The starting design was a 92-residue minibinder that laid three of its helices, the first, third and fourth, against one face of the chemotaxis protein CheY from Synergistota. Every structure here, and every effect on binding, was computed by a structure prediction model and its interface scoring; nothing was measured.

Target sequence: MAMRALVVEDDHISAMVIQEILLLMGSADVAENGLVAVEKFRDALERGEPYDCIFLDIMMPKMDGHETLEHIRGIEQERGIWGLDAVKVVMITALGDFDNVKKSFRGQCDAYLVKPIRREKILSAVRDLGFDVP
Starting design: GPEEEASELENLLREEVYAAIFAEDPEEREALLRELAKYNPEFIEIVEAMEKAFEEGDEEAFIELMQRALRLIKKIRRRVLEELEEEEERRQ

In silico complex, binder last:
């Protein structure tokens, strides 16, 4: 089955790199910040074409990745979406961010990736989440 | 329902792992490890390795161990969810 992904990253080059890799497994949209990400997530649900996986950078201006995740899970809770039906969230973090890493573990994400993002690490994460990888 | 209970268990296990790694009181740490080990003794190895990675400033190892812990927690959640769904079915 083709995977519908959303990449949430304020750095355009980083977003494009991740997006290109995810396109190998299906479709991948980009959101440049948390506010746009929440809007796209809600809109996809309303269209009946929900995302399967979100790659979410922690460090973003205005609305960081932790807050973005809270909003997304809140939308799911309002819709009665749980467990296997809930979107898989992969948090993206950088070394030197121990406080953010600690917060991520207590959050409701499904996996972690460390920058710099490598193709093999993305594919491994997606495979571990149960998606088919070519 | 079963999904909500399984989700609450996952959150509890995440909090207990976090608390064990950063516990300042050795008796509290030991109690947390005993609770985690009831679900899977592998948690003891994971917490000990995470503590070492943190002390050495090895962030990459720490994050990899966090992923290992999360995979174990998700496996436990899946098992418990199956048991809860079977129990609910029998009550009907």
């Amino acid at each position: 089955m083709a995977m519908r992904a959303l990449v949430v990253e304020d750095d355009h080059i980083s977003a494009m790199v991740i997006q290109e890799i995810l396109l190998l497994m299906g479709s991948a949209d980009v959101a440049e910040n948390g506010l746009v990400a929440v809007e796209k997530f809600r809109d996809a649900l309303e269209r009946g074409e929900p995302y399967d996986c979100i790659f979410l950078d922690i460090m973003m201006p205005k609305m960081d990745g932790h807050e973005t995740l809270e909003h997304i899970r809140g939308i799911e809770q309002e819709r009665g979406i749980w467990g296997l039906d809930a979107v898989k969230v992969v948090m993206i973090t950088a070394l030197g961010d121990f406080d953010n890493v600690k917060k991520s573990f207590r959050g409701q994400c499904d996996a972690y990736l460390v920058k710099p993002i490598r193709r093999e690490k993305i594919l491994s994460a997606v495979r571990d989440l149960g998606f088919d990888v070519p | 329902g079963p999904e909500e209970e399984a989700s609450e268990l996952e959150n509890l296990l995440r909090e207990e792992v976090y608390a064990a790694i950063f516990a300042e009181d050795p008796e509290e740490r030991e109690a947390l490890l005993r609770e985690l080990a009831k679900y899977n003794p592998e948690f003891i190895e994971i917490v000990e390795a995470m503590e070492k990675a943190f002390e050495e400033g090895d962030e990459e190892a720490f994050i990899e161990l966090m992923q290992r812990a999360l995979r174990l927690i998700k496996k436990i959640r899946r098992r418990v969810l199956e048991e809860l769904e079977e129990e609910e079915e029998r009550r009907q």

Helix 4 ran through the middle of the modelled interface. Its Phe62, Ile63 and Met66 covered a greasy strip of the target formed by Phe98, Val101, Phe105, Tyr112 and Val114. Next to them, Gln67 hydrogen-bonded to the backbone of the target's Tyr112, Lys74 formed a salt bridge with the target's Asp110, and Arg71 formed one with its Asp128. On helix 1, Tyr18 and Phe22 lay by target Lys102, while Arg14 and Glu15 made polar contacts around Phe105 to Cys109. Phe54 on helix 3 reached the target's Phe98.

The first candidate carried I21V, F62V and Q67N. Ile21, on helix 1, had no steady contact; Phe62 lay against target Phe98 and Val101; Gln67 held the backbone of target Tyr112 and rested on its ring. Per the run, the set appears to boost binding, a plain predicted gain, and all three mutations entered the working design. Val62 kept Phe98 but lost Val101, while Asn67 kept both of its contacts, probably because it carries the same amide on a shorter chain. The three were not separated, so none can claim the gain.

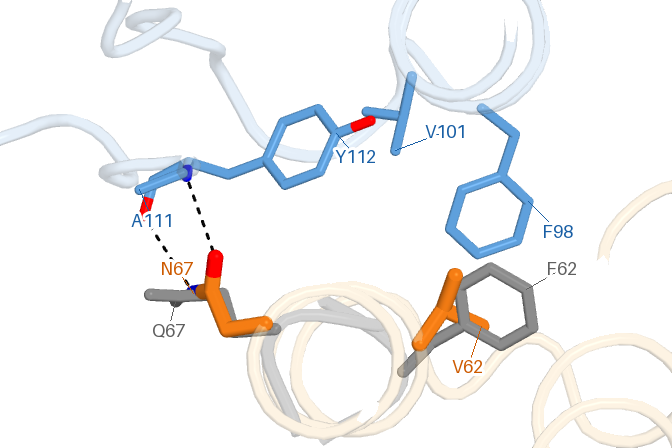
Close-up of Q67N and F62V near target Phe98, Val101, Ala111 and Tyr112, with old side chains gray, new ones orange and target residues blue. These views use one predicted model apiece and draw its polar contacts as dashes; a bond that most other predictions lack is treated as absent in the text.

Next came F54A with G57K. Phe54 sat on helix 3 against target Phe98 and Lys102; Gly57, in the loop before helix 4, only grazed Phe98. Evaluated together, they gave a binder predicted to bind about as strongly as the running best, and the working design stayed as it was. Ala54 kept just a trace of Phe98, and Lys57 found no steady partner. The binder's Phe22 moved onto Phe98, which may have made up for the lost ring.

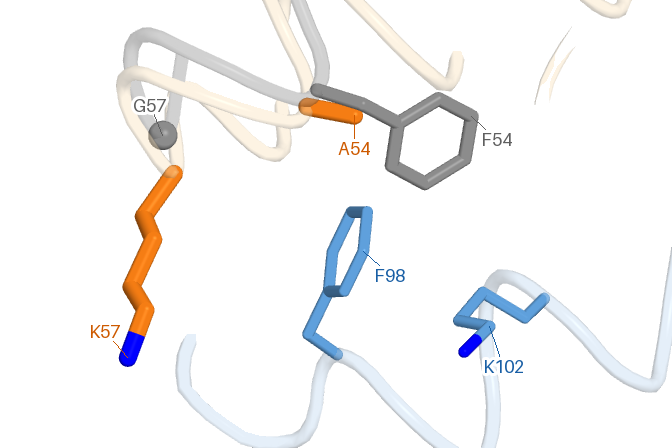
Close-up of F54A and G57K near target Phe98 and Lys102.

The next candidate paired E59V and L70A, both on helix 4. Glu59 lay along target Leu95, Gly96 and Phe98 and hydrogen-bonded to the backbone of Gly96; Leu70 covered target Tyr112. Here's my read on the pair: probably no real difference in predicted affinity, so neither was kept. Val59 held Leu95 and Phe98 without the hydrogen bond, and Ala70 made only glancing contacts. A small hydrophobic side chain plausibly suits Leu95 and Phe98 well enough to offset the lost polar contact.

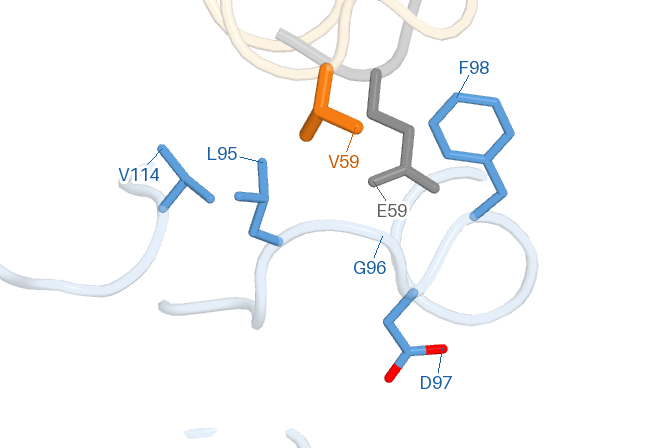
Close-up of E59V near target Leu95, Gly96, Asp97, Phe98 and Val114.

Y18V, F22W and D58Y were then tried together. On helix 1, Tyr18 rested on target Lys102, Phe105 and Arg106, and Phe22 on Lys102; Asp58, in the loop, brushed Phe98. The predicted affinity class was unaltered, and the working design did not change. Val18 kept Phe105 and Arg106 but lost Lys102, Trp22 still covered Lys102, and Tyr58 found nothing steady. One aromatic ring had replaced another at position 22, which probably helped preserve that contact.

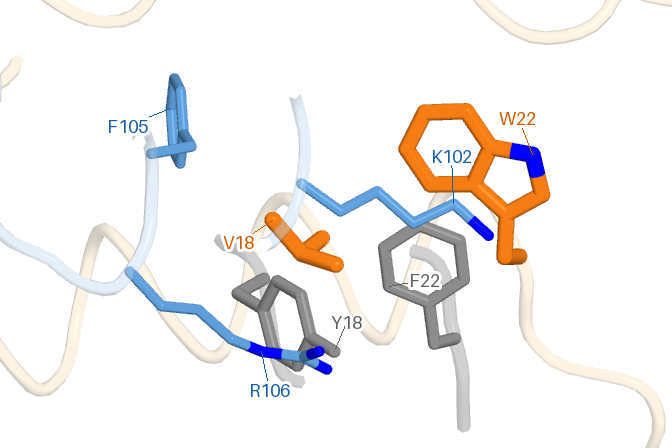
Close-up of Y18V and F22W near target Lys102, Phe105 and Arg106.

E3H and N11H followed, both on helix 1. Glu3 hovered near target Trp82, Gly83 and Leu84, and Asn11 hydrogen-bonded to the side chain of target Gln108. Against the target, the double mutant was predicted to perform on a par with the running best, and it was set aside. His3 grazed only Trp82, and His11 had no steady contact. The bond to Gln108 therefore seems to have contributed little.

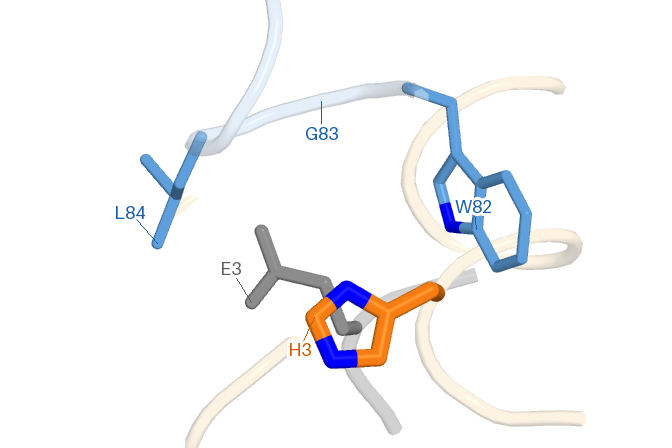
Close-up of E3H near target Trp82, Gly83 and Leu84.

The binder was next changed by G57K, E59V and K74R. In the working design Gly57 barely met target Phe98, Glu59 touched Leu95, Gly96 and Phe98, and Lys74, far along helix 4, paired with Asp110. What followed for predicted binding was a plain enhancement, and all three were carried forward. Lys57 now lay on Phe98, Val59 covered Leu95 and Phe98, and Arg74 exchanged the salt bridge for a hydrogen bond to the backbone of Asp110. Arginine stays positively charged, so it probably still suited that acidic spot. G57K and E59V had each shown no gain in other company, but this set does not show which change mattered.

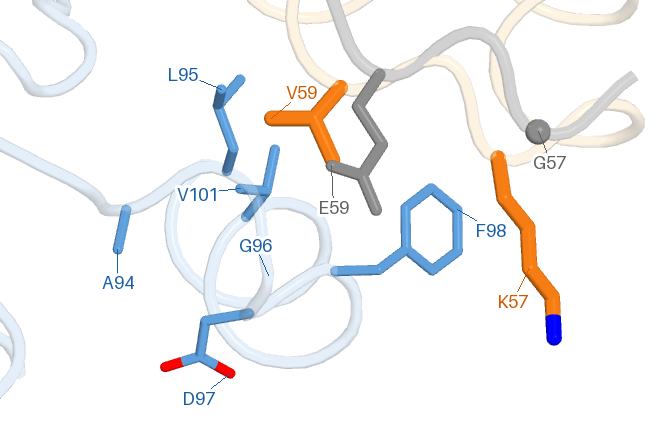
Close-up of E59V and G57K near target Ala94, Leu95, Gly96, Asp97, Phe98 and Val101.

M66L, R71S and R77W, all on helix 4, came next. Met66 covered target Val101, Phe105 and Tyr112; Arg71 paired with Asp128; Arg77 skimmed Gly83 and Leu84. Per the run, the trio appears to be neutral for binding, and the working design was left alone. Leu66 lost Val101, Ser71 kept a hydrogen bond to Asp128, and Trp77 settled on Gly83 and Leu84. Arg74 also took up a salt bridge with Asp128, which may have compensated for the missing charge at 71.

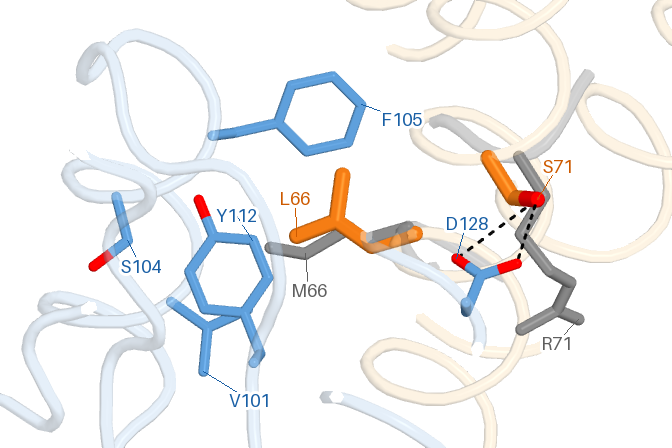
Close-up of M66L and R71S near target Val101, Ser104, Phe105, Tyr112 and Asp128.

I63N was evaluated with R74H. Ile63 sat mid-helix 4 against target Thr93, Val101 and Tyr112, and Arg74 held the backbone of Asp110. This binder was predicted to bind far more weakly than the running best, and it was dropped. Neither new side chain could be placed with confidence. A polar amide probably fits poorly where Ile63 had met Val101 and Tyr112, though the change at 74 may share the blame.

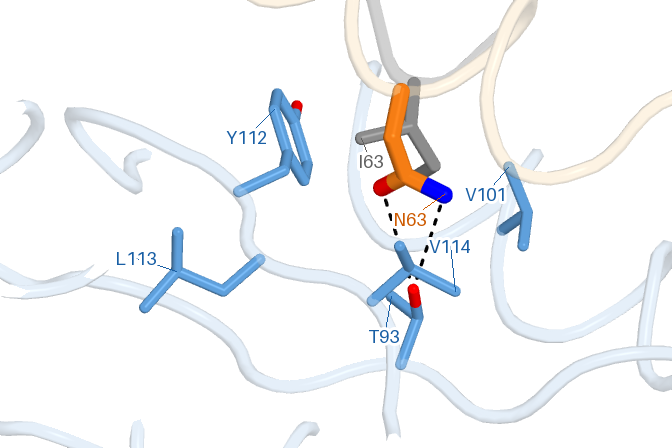
Close-up of I63N near target Thr93, Val101, Tyr112, Leu113 and Val114.

E3D and L70A were then combined. Glu3 now lay on target Leu84 and hydrogen-bonded to its backbone, while Leu70 touched Asp110 and Tyr112. Here's my read: probably no real difference in predicted affinity, and the working design stood. The shorter Asp3 only skimmed Trp82, Gly83 and Leu84, and Ala70 only brushed Asp110. Both positions lost contact at no visible cost, so neither looks like a main anchor.

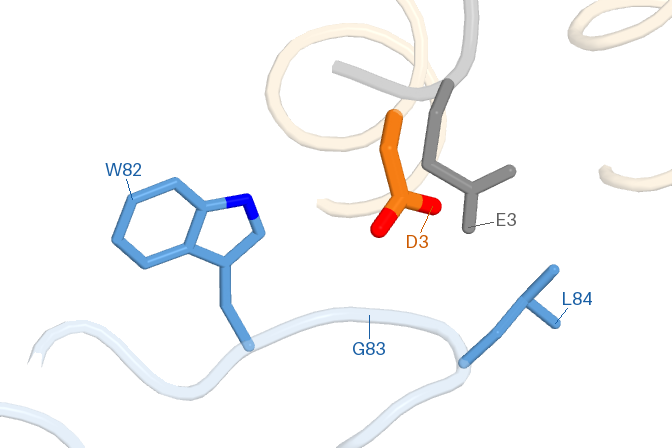
Close-up of E3D near target Trp82, Gly83 and Leu84.

The next candidate brought Y18K, F22Q and L70I. Tyr18 rested on target Phe105 and Arg106, Phe22 on Lys102, and Leu70 on Asp110 and Tyr112. The predicted affinity class was again unaltered, and nothing was carried over. Lys18 and Gln22 kept only faint contacts, while Ile70 held both of its partners, as expected of a similar hydrophobic side chain. The binder's Ser7 and Glu10 gained contacts with target Gln108, which may have balanced the losses on helix 1.

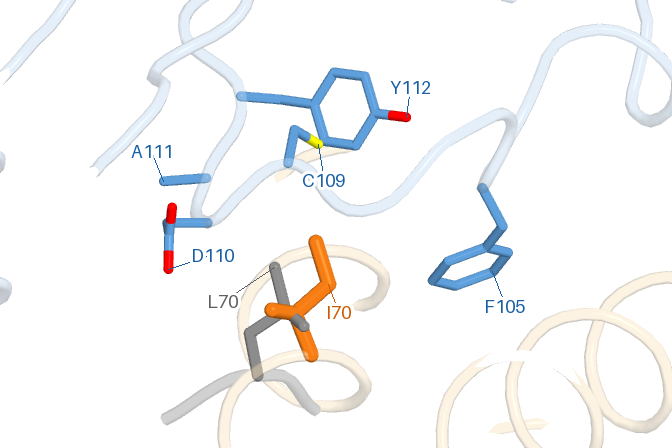
Close-up of L70I near target Phe105, Cys109, Asp110, Ala111 and Tyr112.

E3D returned, this time with E60L. Glu3 still held target Leu84 and its backbone, and Glu60, on helix 4, lay against Leu95. Against the target, this form was predicted to perform better than the running best, by a plain margin, and both mutations joined the working design. Asp3 again made only light contact, whereas Leu60 stayed on Leu95, where a hydrophobic side chain probably suits better than a charged one. E3D had made no difference beside L70A, which hints at E60L without proving it.

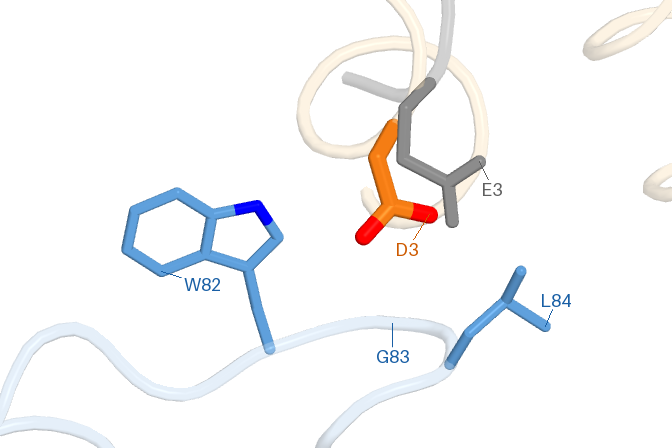
Close-up of E3D near target Trp82, Gly83 and Leu84.

The binder was then changed by D3G, R71H and R77M. Asp3 barely met target Trp82, Gly83 and Leu84; Arg71 paired with Asp128; Arg77 lay on Gly83 and Leu84. What followed for predicted binding was no net effect, and the working design was kept. Gly3 touched even less, His71 hydrogen-bonded to Asp128 and rested on it, and Met77 kept both partners. Contact at 77 seems not to need a charge.

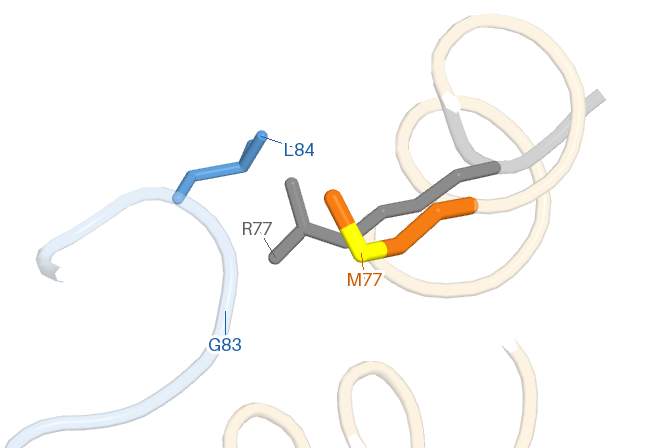
Close-up of R77M near target Gly83 and Leu84.

Y18F and A69H were paired next. Tyr18 lay on target Phe105 and Arg106, and Ala69, on helix 4, had no steady contact. Per the run, the pair appears to boost binding, a plain predicted gain, and both were carried forward. Phe18 kept the same two partners without the hydroxyl, and His69 settled on Phe105. The new contact between aromatic rings is a plausible source of the gain, although the two mutations were not tested apart.

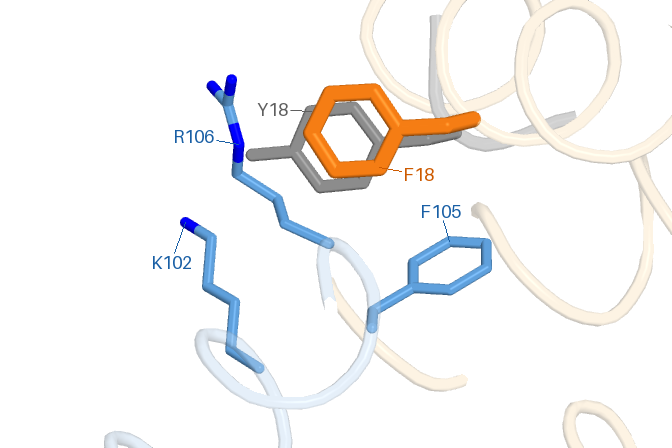
Close-up of Y18F near target Lys102, Phe105 and Arg106.

E4F, N67T and L70Y came together. Glu4, on helix 1, rested on target Trp82; Asn67 held the backbone and ring of Tyr112; Leu70 touched Asp110 and Tyr112. Evaluated as a set, they gave a binder predicted to bind far more weakly than the running best, and all three were rejected. Phe4 stayed on Trp82, and Tyr70 hydrogen-bonded to the backbone of Cys109 but left Tyr112. Thr67 lost every steady contact. The missing amide at 67 is a likely contributor, though the set leaves its share open.

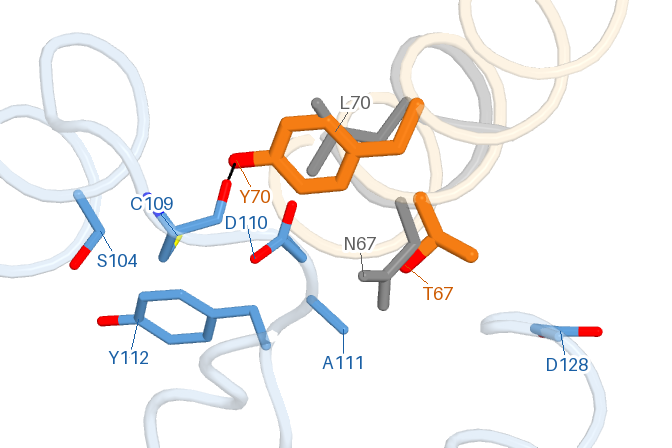
Close-up of L70Y and N67T near target Ser104, Cys109, Asp110, Ala111, Tyr112 and Asp128.

The next candidate carried D3A, F18Y and V62M. Asp3 barely reached target Trp82 and Leu84, Phe18 lay on Phe105 and Arg106, and Val62 touched Val101. Here's my read: probably a gain in predicted affinity, of plain size, and the working design took on all three. Ala3 still only grazed Leu84, and Tyr18 kept the partners Phe18 had. Met62 spread over Phe98, Val101 and Lys102, probably because its longer hydrophobic chain reaches further than valine's. That makes it a fair suspect for the gain, but not a proven one.

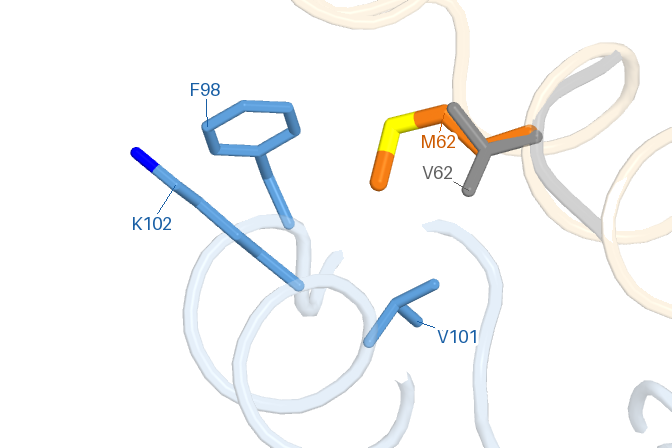
Close-up of V62M near target Phe98, Val101 and Lys102.

Y18V was tried again, now with K57H. Tyr18 rested on target Phe105 and Arg106, and Lys57 on Phe98. The predicted affinity class was unaltered, so the working design held. Val18 kept Phe105 only, and His57 stayed on Phe98. The binder's Val17 moved onto Phe105 and Phe22 onto Arg106, which may have covered for the smaller side chain.

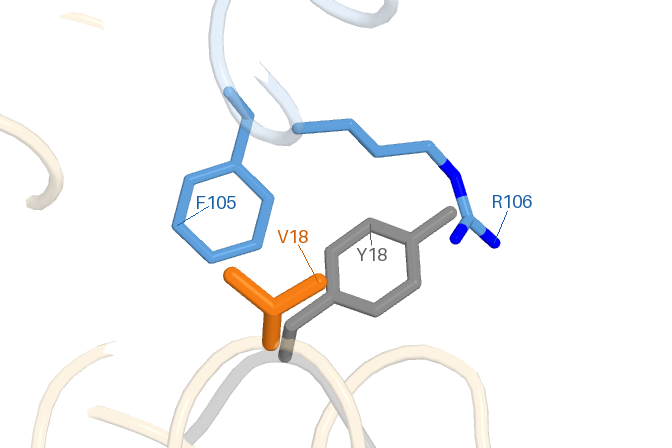
Close-up of Y18V near target Phe105 and Arg106.

Y18L was then joined to L70M. Tyr18 made the same two contacts as before, and Leu70 lay on target Asp110 and Tyr112. Against the target, this form was predicted to perform far worse than the running best, and it was discarded. Leu18 kept both partners, while Met70 only skimmed Cys109 and Asp110. The contacts do not explain so large a loss, since Ala70 had also given up its packing without a penalty.

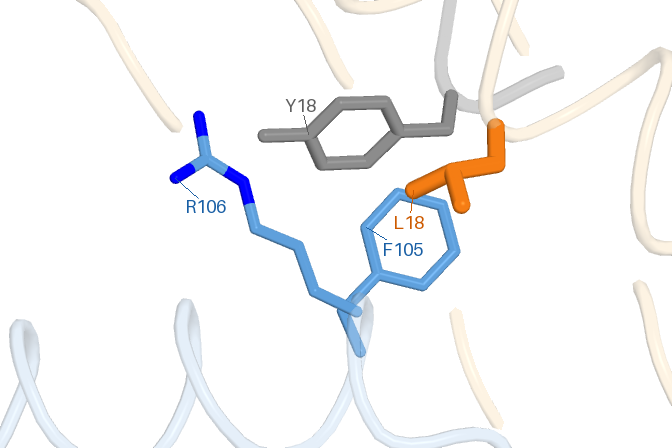
Close-up of Y18L near target Phe105 and Arg106.

Another candidate changed the binder by F22L and L81I. Phe22 lay on target Lys102 and Phe105, and Leu81, near the end of helix 4, barely met Leu84. What followed for predicted binding was a large impairment, and the working design remained. Leu22 kept Phe105 but lost Lys102, Ile81 gained Leu84, and the binder's Met62 let go of Phe98 and Lys102. Losing that hydrophobic cover may have hurt, but Gln22 had been tolerated earlier, so the cause stays uncertain.

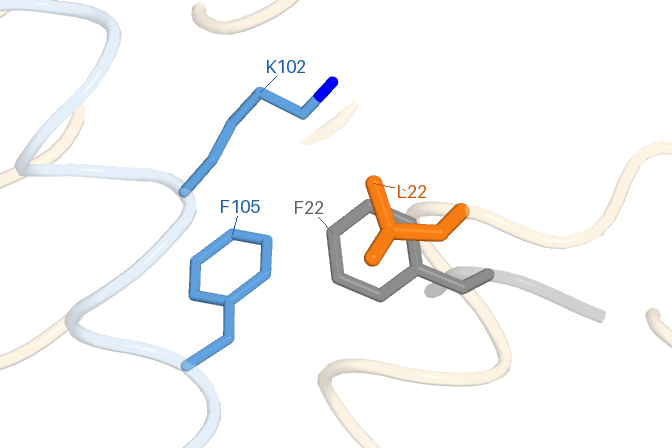
Close-up of F22L near target Lys102 and Phe105.

That left the candidate with D3A, F18Y and V62M as the best overall, predicted to be far better than the starting design. It differed from the start by E3A, I21V, G57K, E59V, E60L, F62M, Q67N, A69H and K74R.

Final design: GPAEEASELENLLREEVYAAVFAEDPEEREALLRELAKYNPEFIEIVEAMEKAFEEKDVLAMIELMNRHLRLIRKIRRRVLEELEEEEERRQ

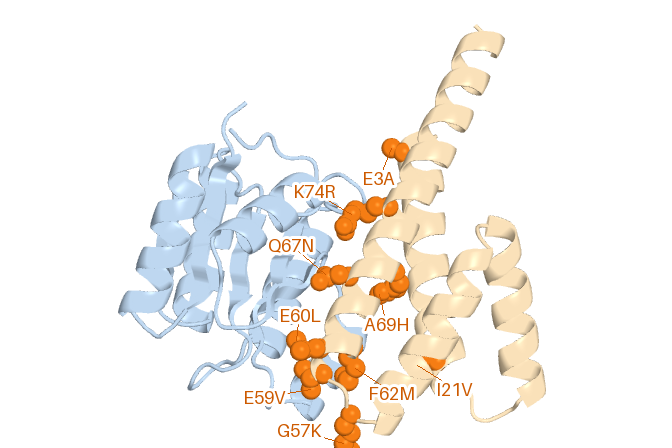
The whole final complex, with the target pale blue, the binder pale orange and the side chains that differ from the start shown as orange spheres.

For this target, the predictions favored a helix 4 that presents a hydrophobic stripe flanked by a few well-placed polar groups. Positions 62, 63 and 66 carried the center, over target Phe98, Val101, Phe105, Tyr112 and the strand residues Thr93 and Val114. They called for hydrophobic side chains: methionine at 62 had the broadest reach, isoleucine stayed at 63, and leucine was tolerated at 66. Asparagine at 63 is best avoided, with the caution that it was tried only alongside R74H. Valine at 59 and leucine at 60 suited target Leu95, and lysine at 57 could cover Phe98.

Position 67 favored an amide that holds the backbone of target Tyr112; threonine lost that hold in a candidate that fell sharply. Arginine at 74 suited the backbone of Asp110, and histidine at 69 added an aromatic contact with Phe105. At 70, leucine served well and isoleucine or alanine made no difference, while tyrosine and methionine appeared only in candidates that failed badly in the predictions, each with other changes.

On helix 1, tyrosine or phenylalanine at 18 and phenylalanine at 22 covered Phe105 and its neighbors. Several replacements there were neutral, but leucine at either position came with a large predicted loss, always in company, so it is a risk to test alone. Positions 3, 71 and 77 tolerated varied side chains and look like the safer places to adjust other properties.